# Refining an Antibody Fv Against UPF0102 Protein IPK71_26990

The target is UPF0102 protein IPK71_26990 from a Myxococcales bacterium; the sequence shown may be one domain of it.

Target sequence: MRRRPALGRVAEEAACDYLVARGFSILARNLRLGPLELDIVARDGTGTLAIVEVRSRKKGALVGALASVGPTKRARLLSAARRLLVEAPFSLEGITRVRIDVVVVHVDGASTAVEHFRGAITDDPEP

Starting antibody Fv, VH then VL: VH: EVQLVESGGGLVQPGGSLRLSCAASEITISNSAMRWVRQAPGKGLEWVSDIYIPNFKFYADSVKGRFSISRDNSKNTMYLQMSDLRAEDTAVYYCARIGYRNGKLLDVWGQGTTVTVSS VL: DIQMTQSPASLSASVGDRVTISCQASQDIGLMLNWYQHKPGRAPKLLIFDADTLHTGVPSRFSGSGSGTHFTLTISSLQPEDIATYYCLQEYGNTITFGGGTKVEIK

This is the structural model for those sequences.
Amino acid sequence: MRRRPALGRVAEEAACDYLVARGFSILARNLRLGPLELDIVARDGTGTLAIVEVRSRKKGALVGALASVGPTKRARLLSAARRLLVEAPFSLEGITRVRIDVVVVHVDGASTAVEHFRGAITDDPEP
Amino acid sequence: EVQLVESGGGLVQPGGSLRLSCAASEITISNSAMRWVRQAPGKGLEWVSDIYIPNFKFYADSVKGRFSISRDNSKNTMYLQMSDLRAEDTAVYYCARIGYRNGKLLDVWGQGTTVTVSS
Amino acid sequence: DIQMTQSPASLSASVGDRVTISCQASQDIGLMLNWYQHKPGRAPKLLIFDADTLHTGVPSRFSGSGSGTHFTLTISSLQPEDIATYYCLQEYGNTITFGGGTKVEIK
């Protein structure tokens, strides 16, 4: 079976470590929901379910990483969020809010740096 | 067997209100995503509203602000509170359970309840 | 909202005929399309979900295909019990929209 490329695996691990350090509990990684897949699903202690899209970038190419999540990908993430609320393989007890975040992992050799864009993708028509 | 039974339909004047009920048996509403779909006379099917786990709600633009979906887990019943009713809300209203992921997807619908909005 | 255009609006075919019904979305919806069968006086019934996955208990003469903006439902050999109106439904993004329906009759 084809494994995730090494860069993507490094970025996902860094994203998970970052989130755990900030008090999130990781509920799932690489969760399949029919034709859709979510990178990380996590929750915090305030009742927020965070769906986290992980993007990796080499240093110097970080400009536009958030902008590279175009309308099609945004719509797919919103669809996946809905399916998660239908068929989550874990308890959603205490969840009152769903948020879609983007985590950008900047990879420079063996080192990583993490940017966390909370609520970067919404169903709100605002900018 | 798994069943959904709608009730609460009837004749109402424009501007009036009705509450539809969808009583479930052999499924637990709190663990299910639920849907209202309607069909006006001579027309096709139209989505009205969804309620997802644990309690996230979505509405069609045509009913937003006038209709409210909810459920009472102790009675295993979903509701559609309809307010400011209009002639175009005349339809048969179906409730449904939605879900298609557990290898054994159950598509369950009620038989419908009729709402007529007439002056 | 995403508009779903079904064609034809109605058709008549003989028992045993191959029937194809089309559904077009106003934007790319991936595979997020379901097909329903609706007979007068009965509740709608799911046939196909995620564009091409046959729902449990649905006869194998039904099949779905397509992705993106163009989808088809095929009945490989029309049977008398297949008289119904067929609807596509998209569940992409924030909107849920049915197509206008295709009424299928036996000639």
């Amino acid at each position: 079976m084809r494994r995730r490329p090494a860069l993507g695996r490094v970025a996902e691990e860094a994203a998970c470590d970052y989130l755990v350090a900030r008090g999130f509990s990781i509920l799932a990684r690489n969760l399949r929901l029919g034709p859709l897949e979510l990178d990380i699903v996590a929750r915090d202690g305030t009742g927020t379910l965070a769906i986290v899209e992980v993007r990796s970038r080499k240093k110097g190419a970080l400009v536009g990483a958030l902008a590279s999540v175009g309308p099609t990908k945004r719509a797919r993430l919103l669809s996946a969020a809905r399916r998660l609320l239908v068929e989550a393989p874990f308890s959603l007890e205490g969840i009152t809010r769903v948020r879609i975040d983007v985590v950008v992992v900047h990879v420079d050799g063996a080192s990583t740096a993490v940017e966390h864009f909370r609520g970067a993708i919404t169903d709100d028509p605002e900018p | 067997e798994v069943q959904l039974v709608e009730s609460g339909g009837g004749l109402v004047q424009p501007g009036g209100s009705l509450r539809l009920s969808c009583a479930a048996s052999e499924i637990t509403i709190s663990n299910s995503a639920m849907r209202w779909v309607r069909q006006a006379p001579g027309k096709g099917l139209e989505w009205v509203s969804d309620i997802y786990i644990p309690n996230f709600k979505f509405y069609a633009d045509s009913v937003k602000g006038r209709f409210s979906i909810s459920r009472d887990n102790s009675k295993n019943t979903m509701y559609l509170q309809m307010s400011d009713l209009r002639a175009e809300d005349t339809a048969v209203y179906y409730c449904a359970r939605i879900g298609y992921r557990n290898g054994k997807l159950l598509d369950v619908w009620g038989q419908g309840t009729t709402v007529t909005v007439s002056s | 909202d995403i508009q779903m255009t079904q064609s034809p609006a109605s058709l008549s075919a003989s028992v045993g005929d191959r029937v194809t019904i089309s559904c077009q979305a106003s934007q790319d919806i991936g595979l997020m399309l379901n097909w329903y069968q609706h007979k007068p006086g009965r509740a709608p019934k799911l046939l196909i979900f995620d564009a091409d996955t046959l729902h449990t208990g649905v006869p194998s003469r039904f099949s779905g295909s397509g992705s993106g903006t163009h989808f088809t439902l095929t009945i490989s050999s029309l049977q008398p019990e297949d008289i119904a109106t067929y609807y596509c439904l998209q569940e992409y993004g924030n909107t849920i929209t049915f197509g206008g329906g295709t009424k299928v009759e036996i000639k």

Every structure and every effect on binding described here was inferred by computation, not observed in an experiment. Residues are numbered sequentially along each chain.

## CDR-H3 and CDR-L1

Round 1 took the starting design as the current lead and placed leucine in place of Gly99 in VH. This CDR-H3 glycine made only slight contact with the target's Val86 and Glu87. The mutation was expected to hurt, and the lead was kept. Leu99 found no lasting contact of its own. Nearby, VH Tyr100 settled against Val86 and Glu87, but VH Ile53 lost a backbone hydrogen bond with the target's Leu85, and VH Pro54 lost its packing on Leu92. A likely reason is that the added bulk disturbed its neighbors without earning a contact in return.

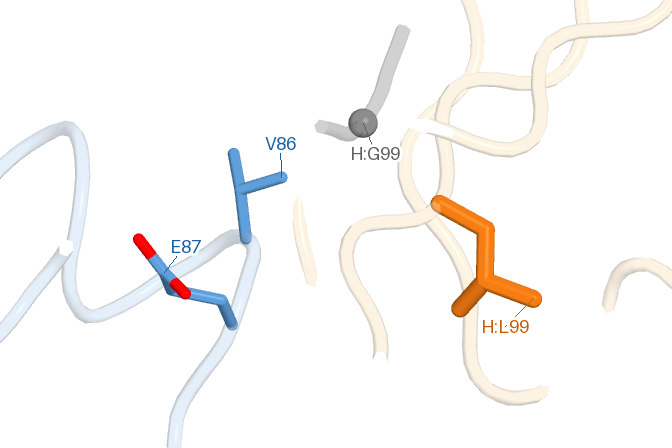
Leucine in place of VH Gly99, with the old side chain in gray, the new one in orange, and the target's Val86 and Glu87 in blue. The close-ups each come from a single predicted structure, whose polar contacts are dashed; the text counts only contacts that most of the models share.

Round 2 moved to the light chain, with histidine in place of Met32 in VL. This CDR-L1 methionine packed against the target's Leu36 and Arg83. Predicted binding was much weaker, so the lead did not change. The model could not place the altered complex reliably, which leaves no new contacts to read. One plausible inference is that histidine, which is more polar than methionine and can carry a positive charge, was poorly suited to a spot between a greasy leucine and a positively charged arginine.

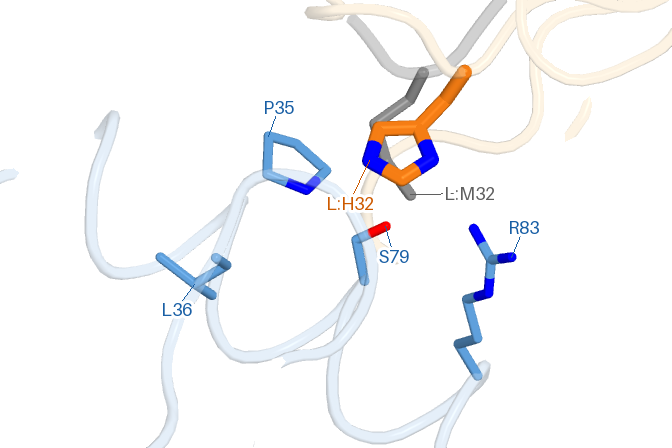
Histidine in place of VL Met32, shown with the target's Pro35, Leu36, Ser79 and Arg83.

## Paired Sites Across the Loops

Round 3 combined two VH mutations: tyrosine in place of Phe56 and leucine in place of Arg101. Phe56, in CDR-H2, lay against the target's Leu85, Ile95, Thr96, Arg97 and Val98. Arg101, in CDR-H3, formed a salt bridge with Glu87, and its side chain hydrogen-bonded to the backbone of Leu33. The pair was expected to hurt, and the current lead stood. The antibody shifted on the target, leaving Tyr56 with a glancing touch on Leu78 and Leu101 with nothing steady. Leucine has no charge to pair with Glu87, which may be part of the cost, but the two mutations cannot be separated.

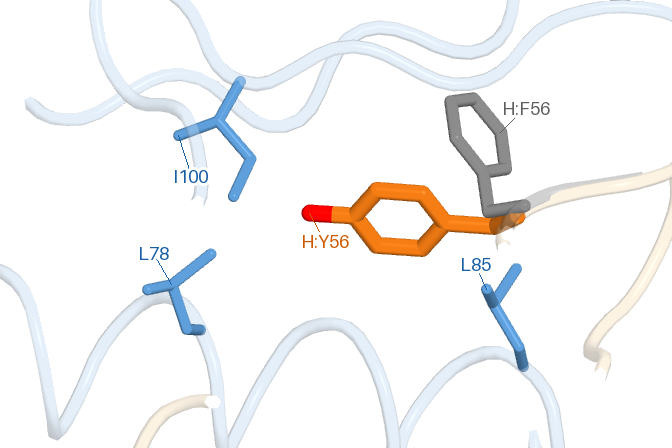
Tyrosine in place of VH Phe56, with the old binder laid onto the new pose and the target's Leu78, Leu85 and Ile100 shown.

Round 4 put asparagine in place of Tyr100 in VH and tyrosine in place of Glu91 in VL. Tyr100 packed on the target's Arg83 and made a backbone hydrogen bond to Glu87, while Glu91, in CDR-L3, only grazed Ser79. Predicted binding was weaker, and the lead was retained. Tyr91 did gain a backbone hydrogen bond to Ser79 and a side-chain one to Arg83. Asn100, however, kept only a faint touch on Val86, and the pose shifted, costing several CDR-H1 and CDR-H2 contacts. Perhaps the small, polar asparagine could not replace the packing of the tyrosine ring, though the pairing leaves this uncertain.

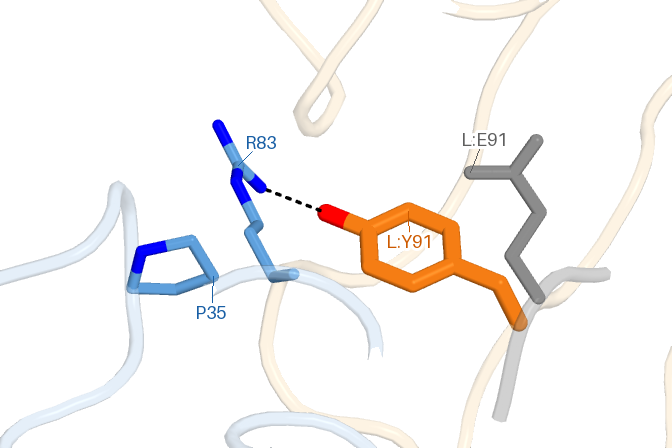
Tyrosine in place of VL Glu91, shown with the target's Pro35 and Arg83.

Round 5 returned to Met32 in VL, which still packed on the target's Leu36 and Arg83, and tried phenylalanine there. This too was expected to hurt, and the lead carried on unchanged. Phe32 packed on Pro35, Leu36 and Ser79, a respectable set of contacts. At the same time, VH Arg101 lost its salt bridge with Glu87 and its packing there. The larger aromatic ring may have gained local contact at the expense of that charge pairing.

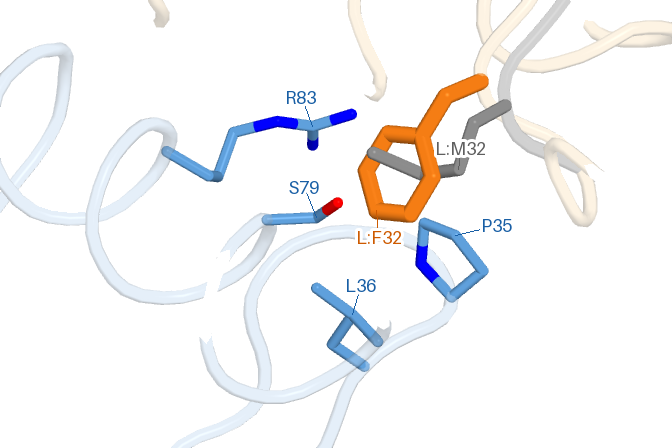
Phenylalanine in place of VL Met32, shown with the target's Pro35, Leu36, Ser79 and Arg83.

## CDR-H2

Round 6 placed threonine in place of Asn55 in VH, a residue with no steady contact to the target. Predicted binding was stronger, and this design became the current lead. The Thr55 side chain hydrogen-bonded to the backbone of the target's Thr96. Around it, VH Ile53 now packed on Arg97, and VH Phe56 reached Ala81 and Arg82. Some contacts were given up, including Ile53's backbone hydrogen bond with Leu85 and its packing on Leu92. The new hydrogen bond from a formerly idle position is the simplest explanation for the gain.

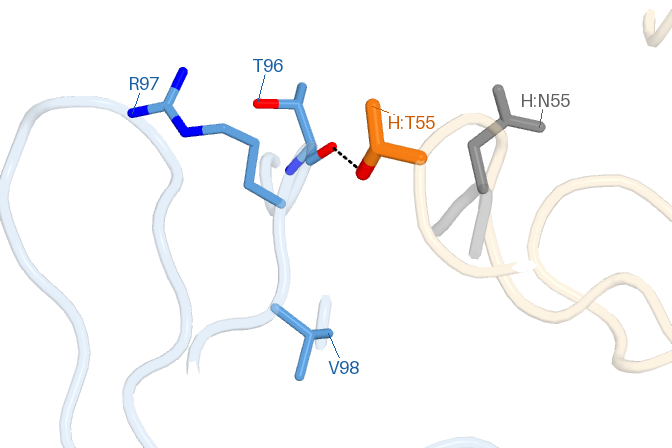
Threonine in place of VH Asn55, with the old binder laid onto the new pose and the target's Thr96, Arg97 and Val98 shown.

Round 7 changed two neighbors of that threonine in VH: glutamine in place of Ile53 and leucine in place of Phe56. In the lead, Ile53 packed on the target's Arg97 and Val98, and Phe56 on Ala81, Arg82, Leu85 and Val98. The double mutation was expected to hurt badly, so the lead held. Gln53 merely brushed Leu85 and Leu92, and Leu56 kept only Leu85. A polar side chain at one site and a smaller, non-aromatic one at the other probably gave up packing, but their shares are unknown.

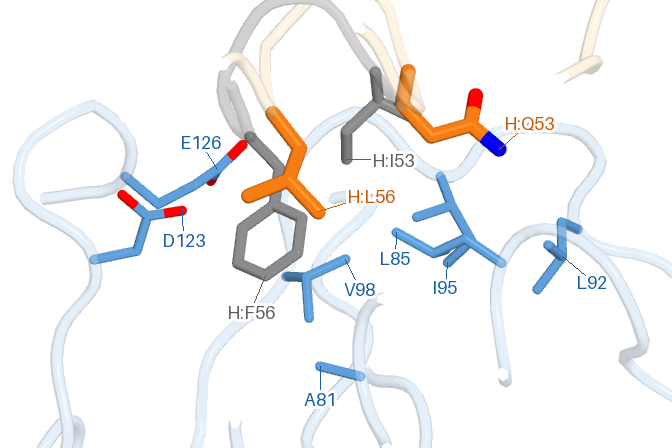
Glutamine in place of VH Ile53 and leucine in place of VH Phe56, shown with target residues including Ala81, Leu85, Leu92 and Val98.

Round 8 tested tryptophan in place of Ile53 together with glutamine in place of Thr55, both in VH. Ile53 still packed on the target's Arg97 and Val98, and Thr55 held its hydrogen bond to the backbone of Thr96. Much weaker binding was predicted, and the lead stayed. Trp53 packed on Leu92 instead, while Gln55 made no lasting contact, so the Thr96 hydrogen bond disappeared. VH Phe56 and VL Ile96 also lost their packing on Arg82. Tryptophan's size may have been too much for the space isoleucine had filled, although the loss at position 55 could matter equally.

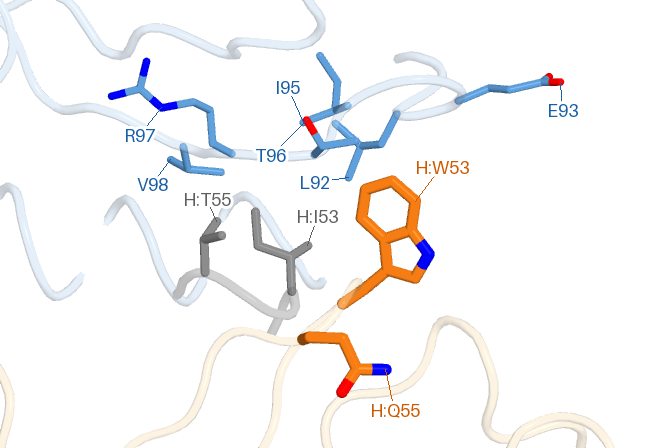
Tryptophan in place of VH Ile53 and glutamine in place of VH Thr55, shown with target residues including Leu92, Thr96, Arg97 and Val98.

## CDR-L3 and Its Neighbors

Round 9 introduced leucine in place of Asn94 and tryptophan in place of Ile96, both in VL. Asn94 lightly touched the target's Leu78 and Arg82, and Ile96 packed on Arg82. The pair was expected to help, and it became the current lead. Leu94 packed on Leu78 and Asp123 and made a backbone hydrogen bond to Arg82, while Trp96 packed on Arg82. Across the interface, VH Asp50 now formed a salt bridge with Arg82, and VH Tyr52 hydrogen-bonded to it. Larger nonpolar side chains probably covered this patch better, but the gain belongs to the pair.

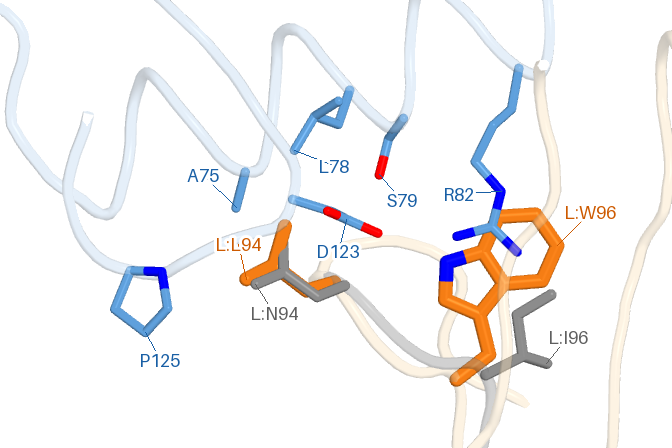
Leucine in place of VL Asn94 and tryptophan in place of VL Ile96, shown with target residues including Leu78, Arg82 and Asp123.

Round 10 paired phenylalanine in place of Asp50 in VH with leucine in place of Gly93 in VL. Asp50 held the salt bridge with the target's Arg82, and Gly93 sat lightly against Ala75, Ser79 and Arg82. Predicted binding fell sharply, and the lead remained in place. No trustworthy arrangement of the complex emerged, so new contacts cannot be described. Phenylalanine carries no charge to answer Arg82, which is one probable cost; the part played by Leu93 is unresolved.

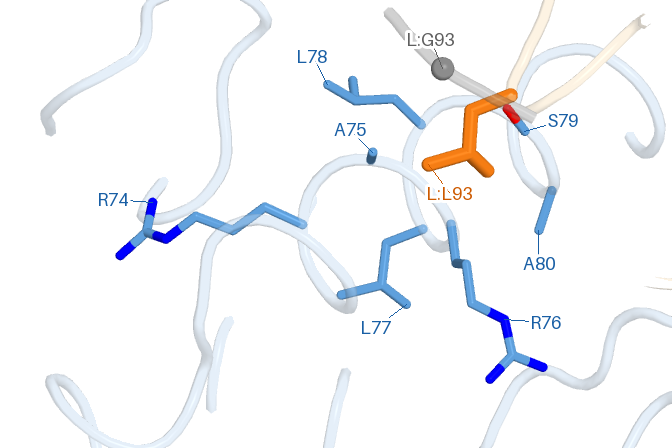
Leucine in place of VL Gly93, laid onto the earlier design's pose, with target residues including Ala75, Leu78 and Ser79.

Round 11 put leucine in place of Met32 and asparagine in place of Thr53, both in VL. Met32 packed on the target's Leu36; Thr53, in CDR-L2, had no steady contact. Predicted binding was stronger, and this design became the current lead. Yet Leu32 packed on the same Leu36, and Asn53 was as detached as the threonine had been. The contacts do not explain the improvement, nor do they show which mutation mattered.

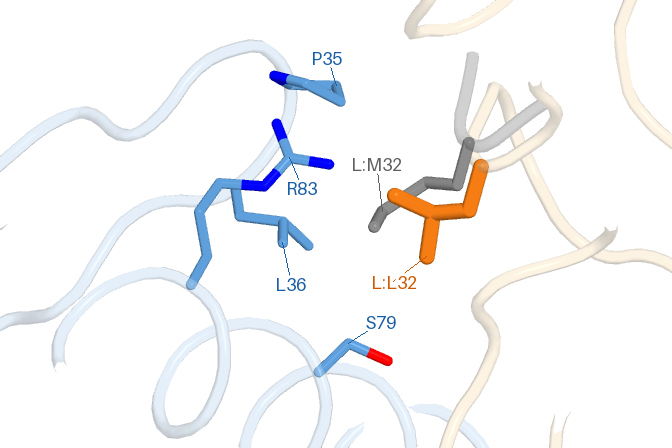
Leucine in place of VL Met32, shown with the target's Pro35, Leu36, Ser79 and Arg83.

## CDR-H2 Revisited

Round 12 tried isoleucine in place of Lys57 in VH, a lysine without steady target contact. Predicted binding was essentially unchanged, so the lead was not replaced. Ile57 made only a marginal touch on the target's Asp123. With so little contact before or after, a neutral result is unsurprising.

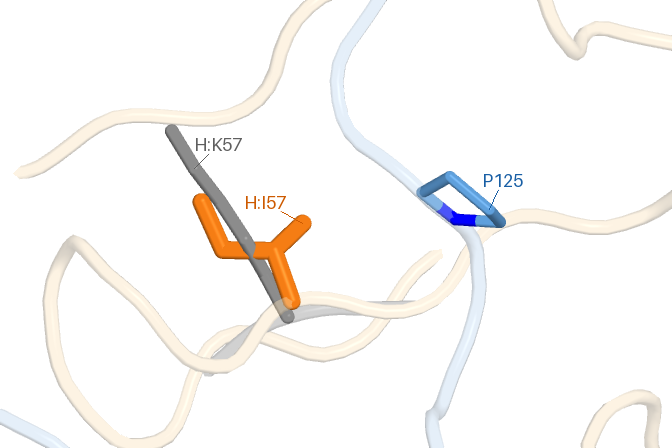
Isoleucine in place of VH Lys57, shown with the target's Pro125.

Round 13 substituted leucine in place of Tyr52 and valine in place of Phe56, both in VH. Tyr52 hydrogen-bonded to the target's Arg82 and packed on Arg82, Leu85 and Val86; Phe56 packed on Ala81, Arg82, Leu85 and Val98. Together the mutations were expected to hurt severely, and the lead survived. Leu52 still packed on Arg82 and Leu85 but had lost the hydrogen bond, and Val56 kept only Leu85. VH Ile53 also lost its packing on Thr96 and Arg97. Two smaller, non-aromatic side chains probably left this surface less well covered.

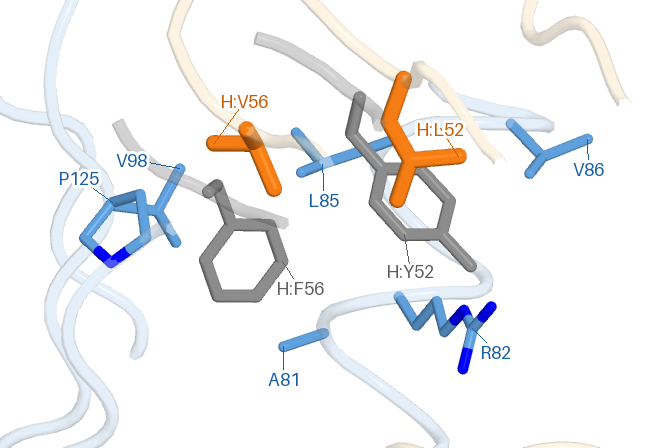
Leucine in place of VH Tyr52 and valine in place of VH Phe56, shown with target residues including Ala81, Arg82, Leu85 and Val86.

Round 14 placed glutamine in place of Tyr52 and aspartate in place of Phe58, again in VH. Tyr52 made the contacts just described, and Phe58 packed on the target's Arg82. Much weaker binding was predicted, and the lead was kept. The model gave no dependable pose. Aspartate could in principle attract Arg82, but that evidently did not make up for the combined change; losing two aromatic rings is a reasonable suspect.

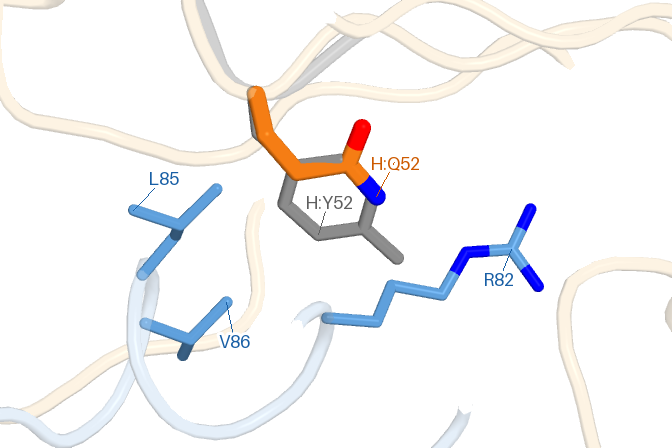
Glutamine in place of VH Tyr52, shown with the target's Arg82, Leu85 and Val86.

## The Design After the Last Round

The best design overall was the one from Round 11. It carries threonine at VH 55 and, in VL, leucine at 32, asparagine at 53, leucine at 94 and tryptophan at 96. Its predicted binding is far stronger than that of the starting design.

Final antibody Fv, VH then VL: VH: EVQLVESGGGLVQPGGSLRLSCAASEITISNSAMRWVRQAPGKGLEWVSDIYIPTFKFYADSVKGRFSISRDNSKNTMYLQMSDLRAEDTAVYYCARIGYRNGKLLDVWGQGTTVTVSS VL: DIQMTQSPASLSASVGDRVTISCQASQDIGLLLNWYQHKPGRAPKLLIFDADNLHTGVPSRFSGSGSGTHFTLTISSLQPEDIATYYCLQEYGLTWTFGGGTKVEIK

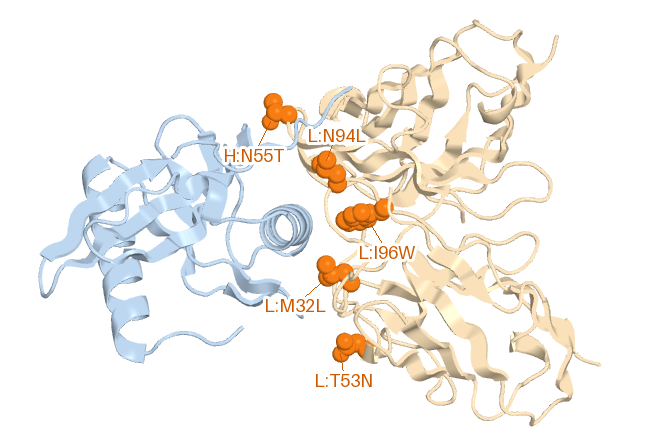
The whole final complex, with the target in pale blue, the binder in pale orange, and the side chains that differ from the start as orange spheres.

## What This Target Wants From a Binder

The predictions favor building around the target's Arg82. In the final model it is met by an acid at VH 50, by aromatic side chains at VH 52, 56 and 58, and by tryptophan at VL 96. Smaller or polar replacements at 52 and 56 went with weaker predictions, as did the more polar tyrosine at 56, though always alongside a second mutation.

Beside this site, VH 53 favors a mid-sized greasy side chain; glutamine and tryptophan both fared poorly there, again in pairs. VH 55 favors a small side chain that can hydrogen-bond to the backbone of Thr96, the one gain here isolated to a single mutation. VH 57 appears tolerant.

In CDR-H3, the predictions favor keeping Gly99 small, and more tentatively keeping Tyr100 and Arg101. Arg101's salt bridge with Glu87 is absent from the final model, though its backbone hydrogen bond remains, so that charge pairing may not be essential.

On the light chain, position 32 favors a flexible, nonpolar side chain against Leu36 over histidine or phenylalanine, and leucine at 94 suits the patch by Leu78. VL Asp50 pairs with Arg83 in the final model but was never tested. What to avoid, then, is bulk that finds no contact, polar groups on greasy patches, and the loss of the acid facing Arg82.